Substitutions in an antibody Fv against a bacterial HPr domain-containing protein

The target was a bacterial HPr domain-containing protein: MVKEIMLHSAEDLRQFMYLAMQSVEDIGVHTVEGKIADAKSILGLMALDYNKPVRVVTEDPHFLKQIDRWAE

The starting Fv, with heavy (H:) and light (L:) chains each numbered sequentially: VH: QVQLVQSGAEVKKPGASVKVSCKASGYTFTDHFINWMRQAPGQGLEWMGWIVPKTGITTYADKFQGRVTFTLDTSISTAYMELSRLRSDDTAVYYCARDYYSGGFFIGLDIWGQGTLVTVSS VL: DVVMTQSPLSLPVTLGQPASISCRSSQSNEGLLELILYHWYLQKPGQSPQLLIYEKSKRASGVPDRFSGSGSGTDFTLKISRVEAEDVGVYYCMQHLQDEYTFGQGTKLEIK

Folding the sequences together gives this model.
């Protein structure tokens, strides 16, 4: 399952990671440039470019609903 | 009234285990994390880790990894902390606290239990 | 591991006078600094800790406006504009980064 989102600030990223840490499922974050990070890894997420939308890939439907606030 | 009520004081011998309970009331137990801290006599606060009541996911501070286990009984809105292979330097007051997140904001450890004194002595 | 260093560790203050407590994070990764949340807690004698300040500068519910928090980078300050008798206790700063919490060693505030 996939959702495209835009994270506009450090606050958005903190909230996104907080939600991801509550999920039992793996959650991947993919950039248009092809980089991939684990949403539960702060160092991995910091390596991504947030000036463009990212693709969130997971089998957790509840998490995908929670991140609708950042959907574009 | 929101509160966390912990089990009573315990006296243990080195090598034993202790299990402290933390019963929540006045809010929806599964909406907020439960953190565990301890405080040795005359010392500062030390974070031990947290548990997600909704999913049972835990994070343990590195110092306690392998000795501490957090568990839940959601039917009675209760969290548990079990610390094994006790040493004399585990003598401390153990606290649970609610980690409050609301409206997109991280409020922090807004409600604390009353503390549980665990004494480890020969 | 991150260490939170408070200064001073003991703070005797005359009633009605201001007080200031400093806290510094040892976090060395400049990229993480924007993601760190800083809190202040007060533990009054014989009580459990209570939240005073969250997100560096926001007062928790019921906390008087004589308490204020500020800071930038790794350096943070709690100020009490006019110390009252009920302010006696041990003050802790705390760093929250993702899933880890780290307390400072505490500052004991006393009325002299």

All structures and binding outcomes here were predicted by a model rather than measured.

1. The H:F106Y variant was predicted to bind more weakly than its parent, the starting design. In CDR-H3, H:Phe106 had rested against the target's helical Arg14, Gln15 and Tyr18 (unprefixed residues are the target's throughout). The added hydroxyl may have suited that surface poorly, but the variant could not be placed reliably.

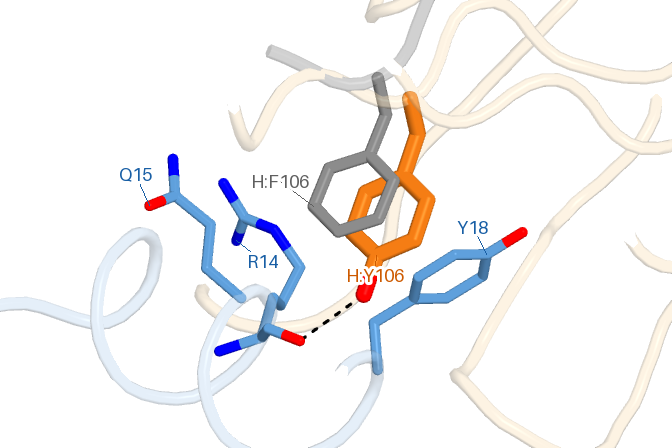
H:F106Y beside target Arg14, Gln15 and Tyr18, with the old side chain gray, the new one orange and target residues blue. These views use one predicted model apiece and draw its polar contacts as dashes; a bond that most other predictions lack is treated as absent in the text.

2. With H:F106R, the modelled grip on the target was far looser than before. No dependable structure emerged, though replacing a neutral ring with a positive charge beside Arg14 plausibly caused repulsion.

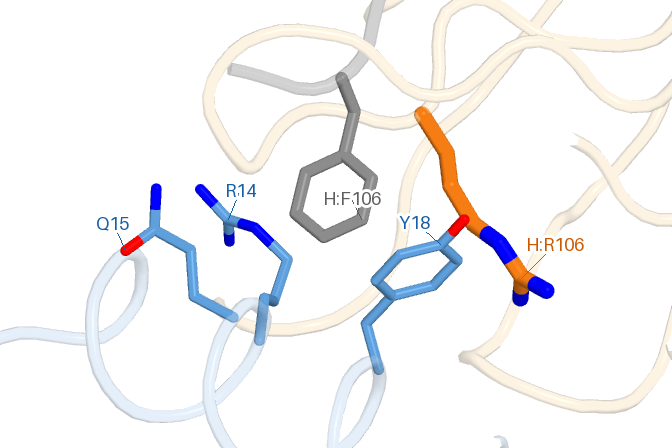
H:F106R with target Arg14, Gln15 and Tyr18.

3. Under H:T55S, H:F106R, L:L37S and L:H96L, interaction was predicted to be strongly disfavoured. In the parent, H:Thr55 had hydrogen-bonded to the Gln22 backbone, L:Leu37 had touched Arg14, and L:His96 had lacked a steady partner. The new contacts were uncertain. H:F106R had been very costly alone, so little could be concluded about the other three.

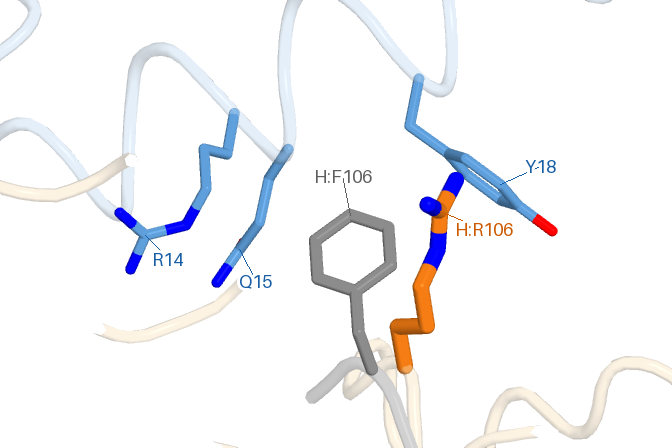
H:F106R, with the variant laid onto the parent's pose, near target Arg14, Gln15 and Tyr18.

4. Per the model, H:V52K, H:Y101F, L:Q98Y and L:D99L together greatly lowered affinity. H:Val52 had met Gln22, H:Tyr101 had met Tyr18, and L:Asp99 had met Met21. L:Gln98 had touched Met17, Met21 and Ile42 while hydrogen-bonding to the Lys40 backbone. With no trustworthy geometry, the loss could not be traced to any one substitution.

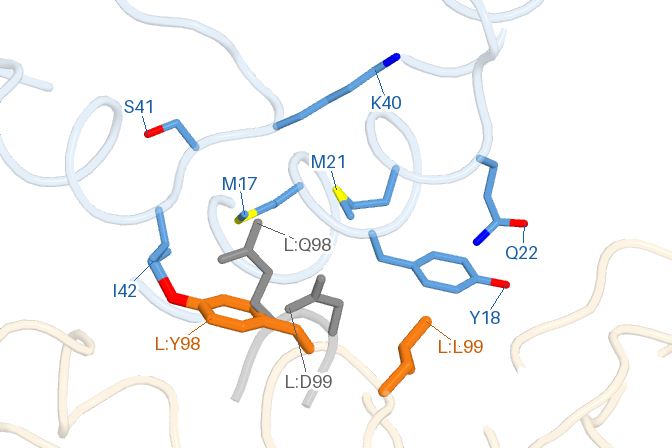
L:Q98Y and L:D99L near target Met17, Met21, Lys40 and Ile42.

5. Taking on L:L97F brought a large loss of predicted binding. L:Leu97 in CDR-L3 had leaned on Ile42. Phenylalanine is also hydrophobic, so its bulkier, flatter shape may have been the problem, although the complex was too uncertain to show a clash. The starting design remained the parent.

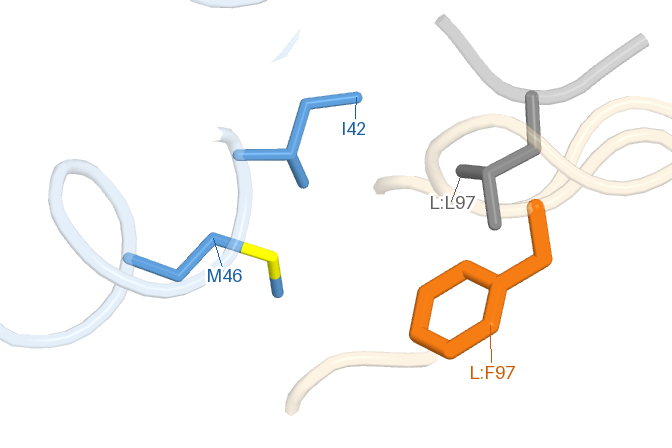
L:L97F with target Ile42 and Met46.

6. Against the parent, the L:G31F variant was predicted to bind more tightly. The CDR-L1 glycine had only grazed Met46, whereas the ring reached Leu13, Met46 and Tyr50. Covering this hydrophobic patch apparently outweighed losses elsewhere: L:Leu35 left Met46, and L:Gln98 gave up Ile42 and its hydrogen bond to Lys40. This variant became the parent.

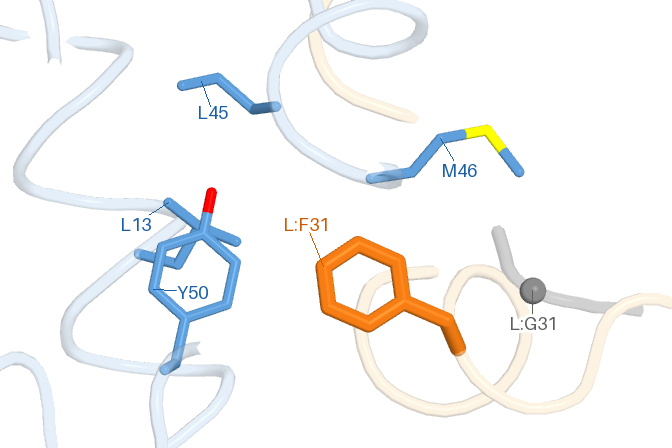
L:G31F with target Leu13, Leu45, Met46 and Tyr50.

7. The L:Q98M variant's modelled grip was tighter than before. The CDR-L3 glutamine had by then retained only Met17, while methionine lay against Arg14, Met17 and Tyr18. A flexible, nonpolar side chain probably suited this face of the helix better than an amide that had lost its hydrogen bond. The substitution was carried forward.

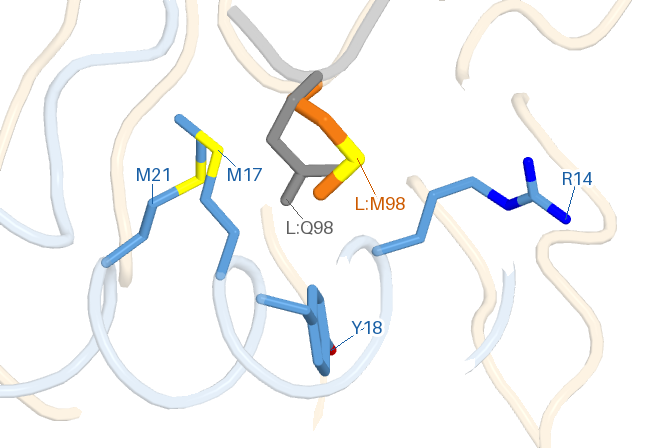
L:Q98M with target Arg14, Met17, Tyr18 and Met21.

8. Under L:M98E, the computed interaction was strongly disfavoured, and the binder found no well-defined position. Despite the nearby Arg14, burying a carboxylate where methionine had met Met17 and Tyr18 was probably costly, because a charged group must shed its water to fit such a site.

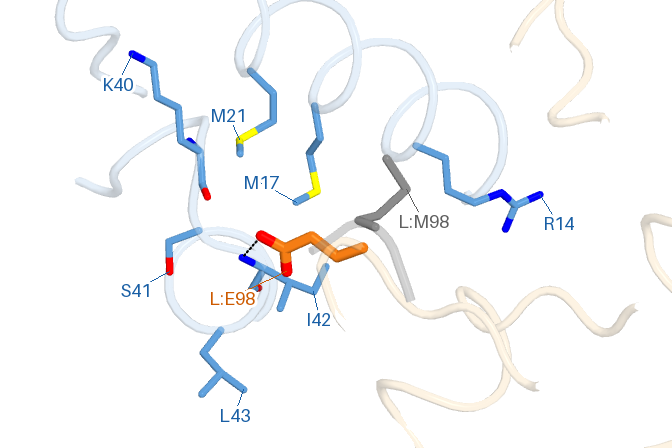
L:M98E near target Arg14, Met17, Met21 and Ile42.

9. H:F106Y, tried on the current parent, lowered affinity according to the model. Tyrosine kept the ring's contacts with Arg14 and Tyr18 and added a hydrogen bond to the Arg14 backbone. H:Thr55 and H:Ile57 also reached Met21, and L:Asp99 reached Ile42. These gains did not explain the result, and phenylalanine stayed.

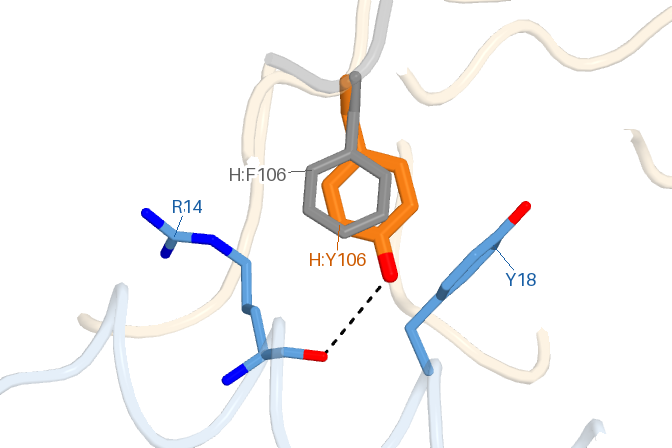
H:F106Y with target Arg14 and Tyr18.

10. Introducing L:L37S resulted in a loss of predicted binding. The CDR-L1 leucine had lain against Arg14, and serine, presumably too short, made no lasting contact. L:Leu35 traded its backbone hydrogen bond to Arg14 for packing, H:Phe33 and H:Val52 left Gln22, and the H:Asp31 backbone gained a hydrogen bond to Tyr18.

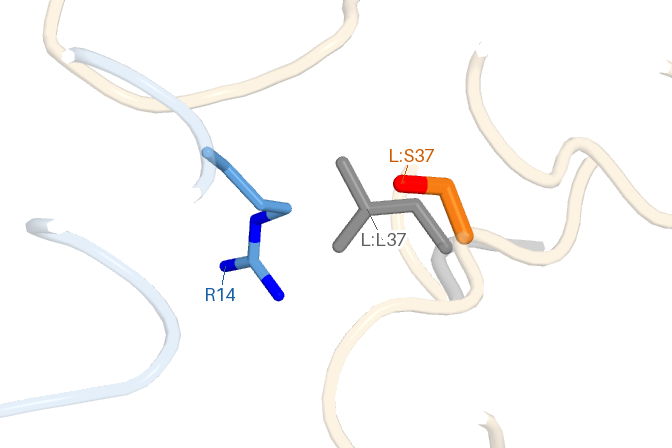
L:L37S with target Arg14.

11. The H:Y101V variant was expected to bind more weakly than the parent. Valine still touched Tyr18 from CDR-H3, but probably offered it less surface than an aromatic ring had. Elsewhere, H:Val52 lost Gln22 and H:Thr55 gained a hydrogen bond to the Met21 backbone.

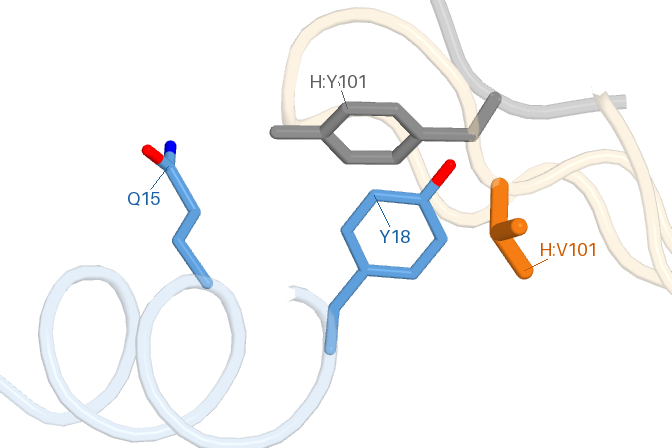
H:Y101V with target Gln15 and Tyr18.

12. With L:F31Y, the predicted grip was looser. In this parent, phenylalanine covered Leu13, Leu45, Met46 and Tyr50, of which tyrosine kept only Met46. L:Leu32 also lost Ile42, while L:Leu35 regained Met46. The hydroxyl may have prevented the ring from settling into the nonpolar patch.

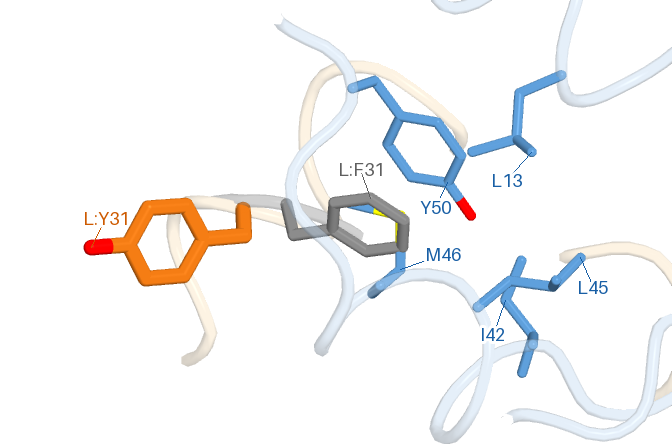
L:F31Y near target Leu13, Leu45, Met46 and Tyr50.

13. Under L:F31Q, the modelled interaction was essentially unaffected, and the parent was kept. Glutamine only brushed Met46, where L:Leu35 took over from L:Leu32. The contacts did not explain why losing the ring's packing cost so little, but the result cautioned against treating phenylalanine as essential.

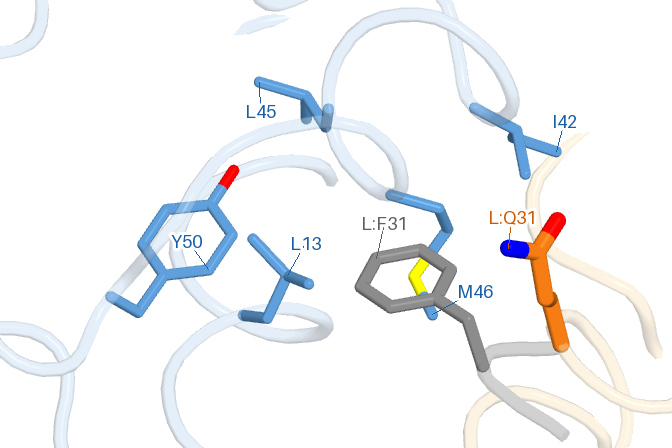
L:F31Q near target Leu13, Leu45, Met46 and Tyr50.

14. Per the model, H:W50V, L:F31V, L:L37D and L:M98E sharply lowered affinity, leaving no credible arrangement of the complex. The valines replaced rings that had covered Met21 and the Met46 patch, and the acids replaced nonpolar neighbours of Arg14. L:M98E, very damaging alone, could have been enough.

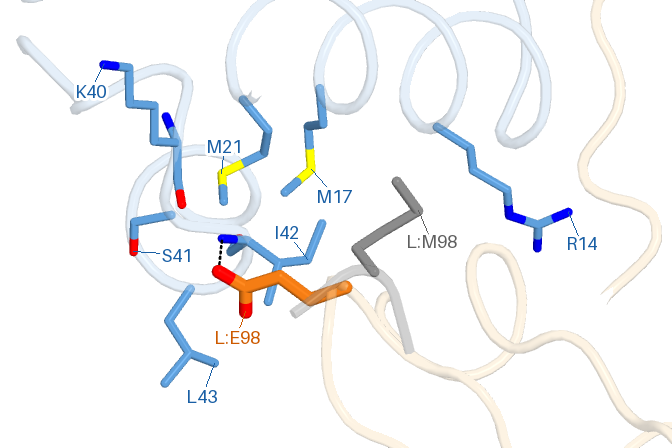
L:M98E near target Arg14, Met17, Met21 and Ile42.

15. Adopting H:T55S gave an improvement in predicted binding. In this parent, the CDR-H2 threonine had touched only Val24. Serine kept that contact, added Gln22 and hydrogen-bonded to the Met21 backbone. H:Ile57 gained Met21 and Lys40, and L:Asp99 gained Ile42. Removing a methyl group perhaps let the loop sit closer, and the variant became the parent.

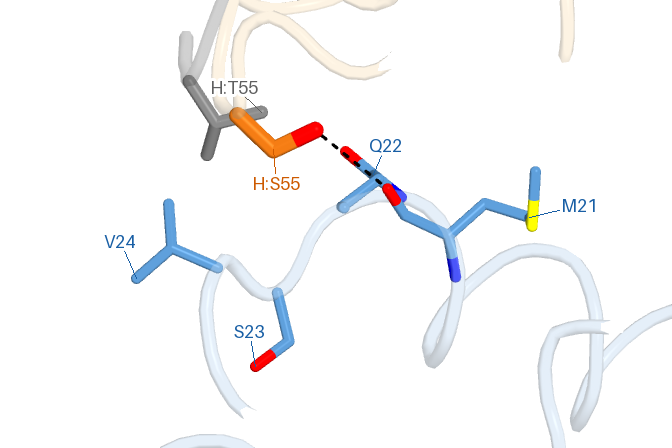
H:T55S with target Met21, Gln22, Ser23 and Val24.

16. The variant with H:S55D, H:F106L, L:F31T and L:L37H was predicted to bind far more weakly, and its contacts could not be established. Aspartate could not have donated a hydrogen bond to the Met21 backbone as serine could, while the other substitutions altered side chains facing Arg14, Tyr18 and the Met46 patch. Their separate effects remained unknown.

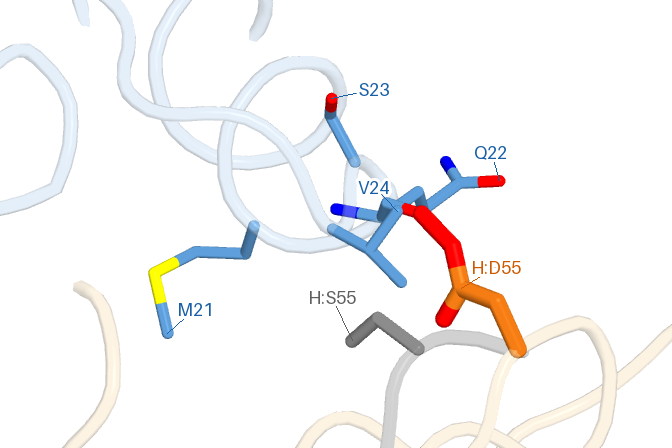
H:S55D with target Met21, Gln22, Ser23 and Val24.

17. With H:I57F, H:G104D, H:F106P and L:L37S, the modelled grip was tighter than before. H:Phe57 kept Met21 and Lys40, and H:Asp104 settled against Gln15, which glycine had scarcely reached. H:Pro106 kept Tyr18, but both it and L:Ser37 lost Arg14. Elsewhere, H:Trp50 gained Tyr18, H:Ser55 gained Ser23 and H:Tyr101 hydrogen-bonded to Gln22, while L:Glu34 lost its backbone bond to Arg14 and L:Asp99 left Ile42. A reshaped CDR-H3 may have contributed, but no single substitution could be credited. All four were carried forward, including L:L37S, which had been unfavourable alone.

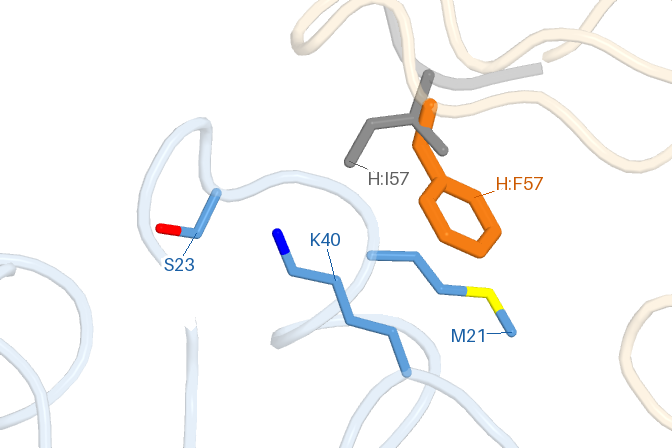
H:I57F with target Met21, Ser23 and Lys40.

18. Under H:F105V, L:F31M, L:L32I and L:D99E, interaction was predicted to be strongly disfavoured. H:Phe105 had spanned Glu11, Arg14 and Tyr18, whereas valine merely skimmed Gln15. L:Met31 kept Met46 but lost Leu13 and Tyr50, and L:Ile32 stayed on Met46. H:Tyr101 left Gln22, and L:Leu35 left Arg14. Together these losses probably outweighed L:Glu99's new packing against Ile42 and its hydrogen bond to that residue's backbone.

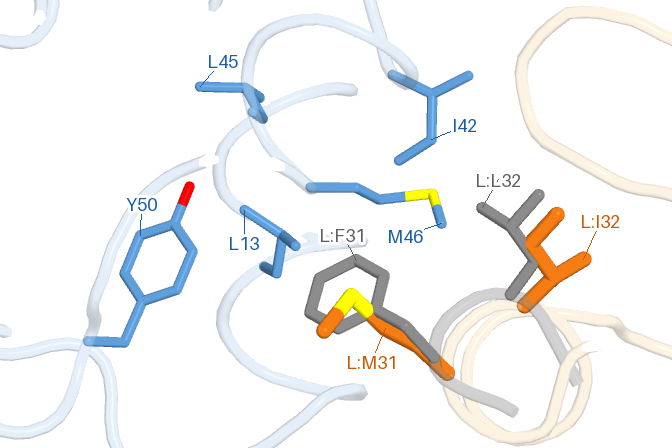
L:F31M and L:L32I near target Leu13, Ile42, Met46 and Tyr50.

The best design was variant 17, predicted to bind far better than the start through a confidently modelled interface. It carried H:T55S, H:I57F, H:G104D, H:F106P, L:G31F, L:L37S and L:Q98M: VH: QVQLVQSGAEVKKPGASVKVSCKASGYTFTDHFINWMRQAPGQGLEWMGWIVPKSGFTTYADKFQGRVTFTLDTSISTAYMELSRLRSDDTAVYYCARDYYSGDFPIGLDIWGQGTLVTVSS VL: DVVMTQSPLSLPVTLGQPASISCRSSQSNEFLLELISYHWYLQKPGQSPQLLIYEKSKRASGVPDRFSGSGSGTDFTLKISRVEAEDVGVYYCMQHLMDEYTFGQGTKLEIK

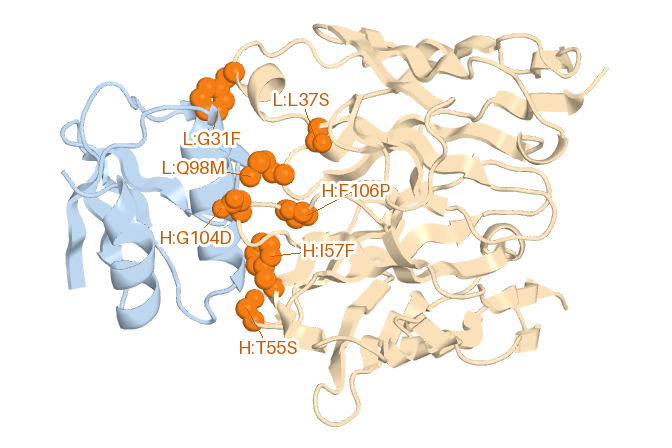
The final complex, with the target pale blue, the binder pale orange and side chains that differ from the start as orange spheres.

Overall, the predictions favoured nonpolar and aromatic cover along the target helix from Arg14 to Gln22. Methionine at L:98 and tyrosine at H:101 were supported by single substitutions, while H:Phe33, H:Trp50, H:Phe105 and L:Leu35 supplied contacts that were never tested alone. At the helix's end, the model preferred a small hydrogen-bond donor, serine, at H:55. On the patch of Leu13, Met46 and Tyr50, it preferred phenylalanine at L:31 to glycine or tyrosine, although glutamine did about as well. H:Phe57, H:Asp104, H:Pro106 and L:Ser37 were supported only as a set.

The predictions argued against glutamate at L:98, arginine or tyrosine at H:106, phenylalanine at L:97, and shortening H:101 to valine or L:37 to serine in isolation. An added hydrogen bond was no guarantee of better predicted binding.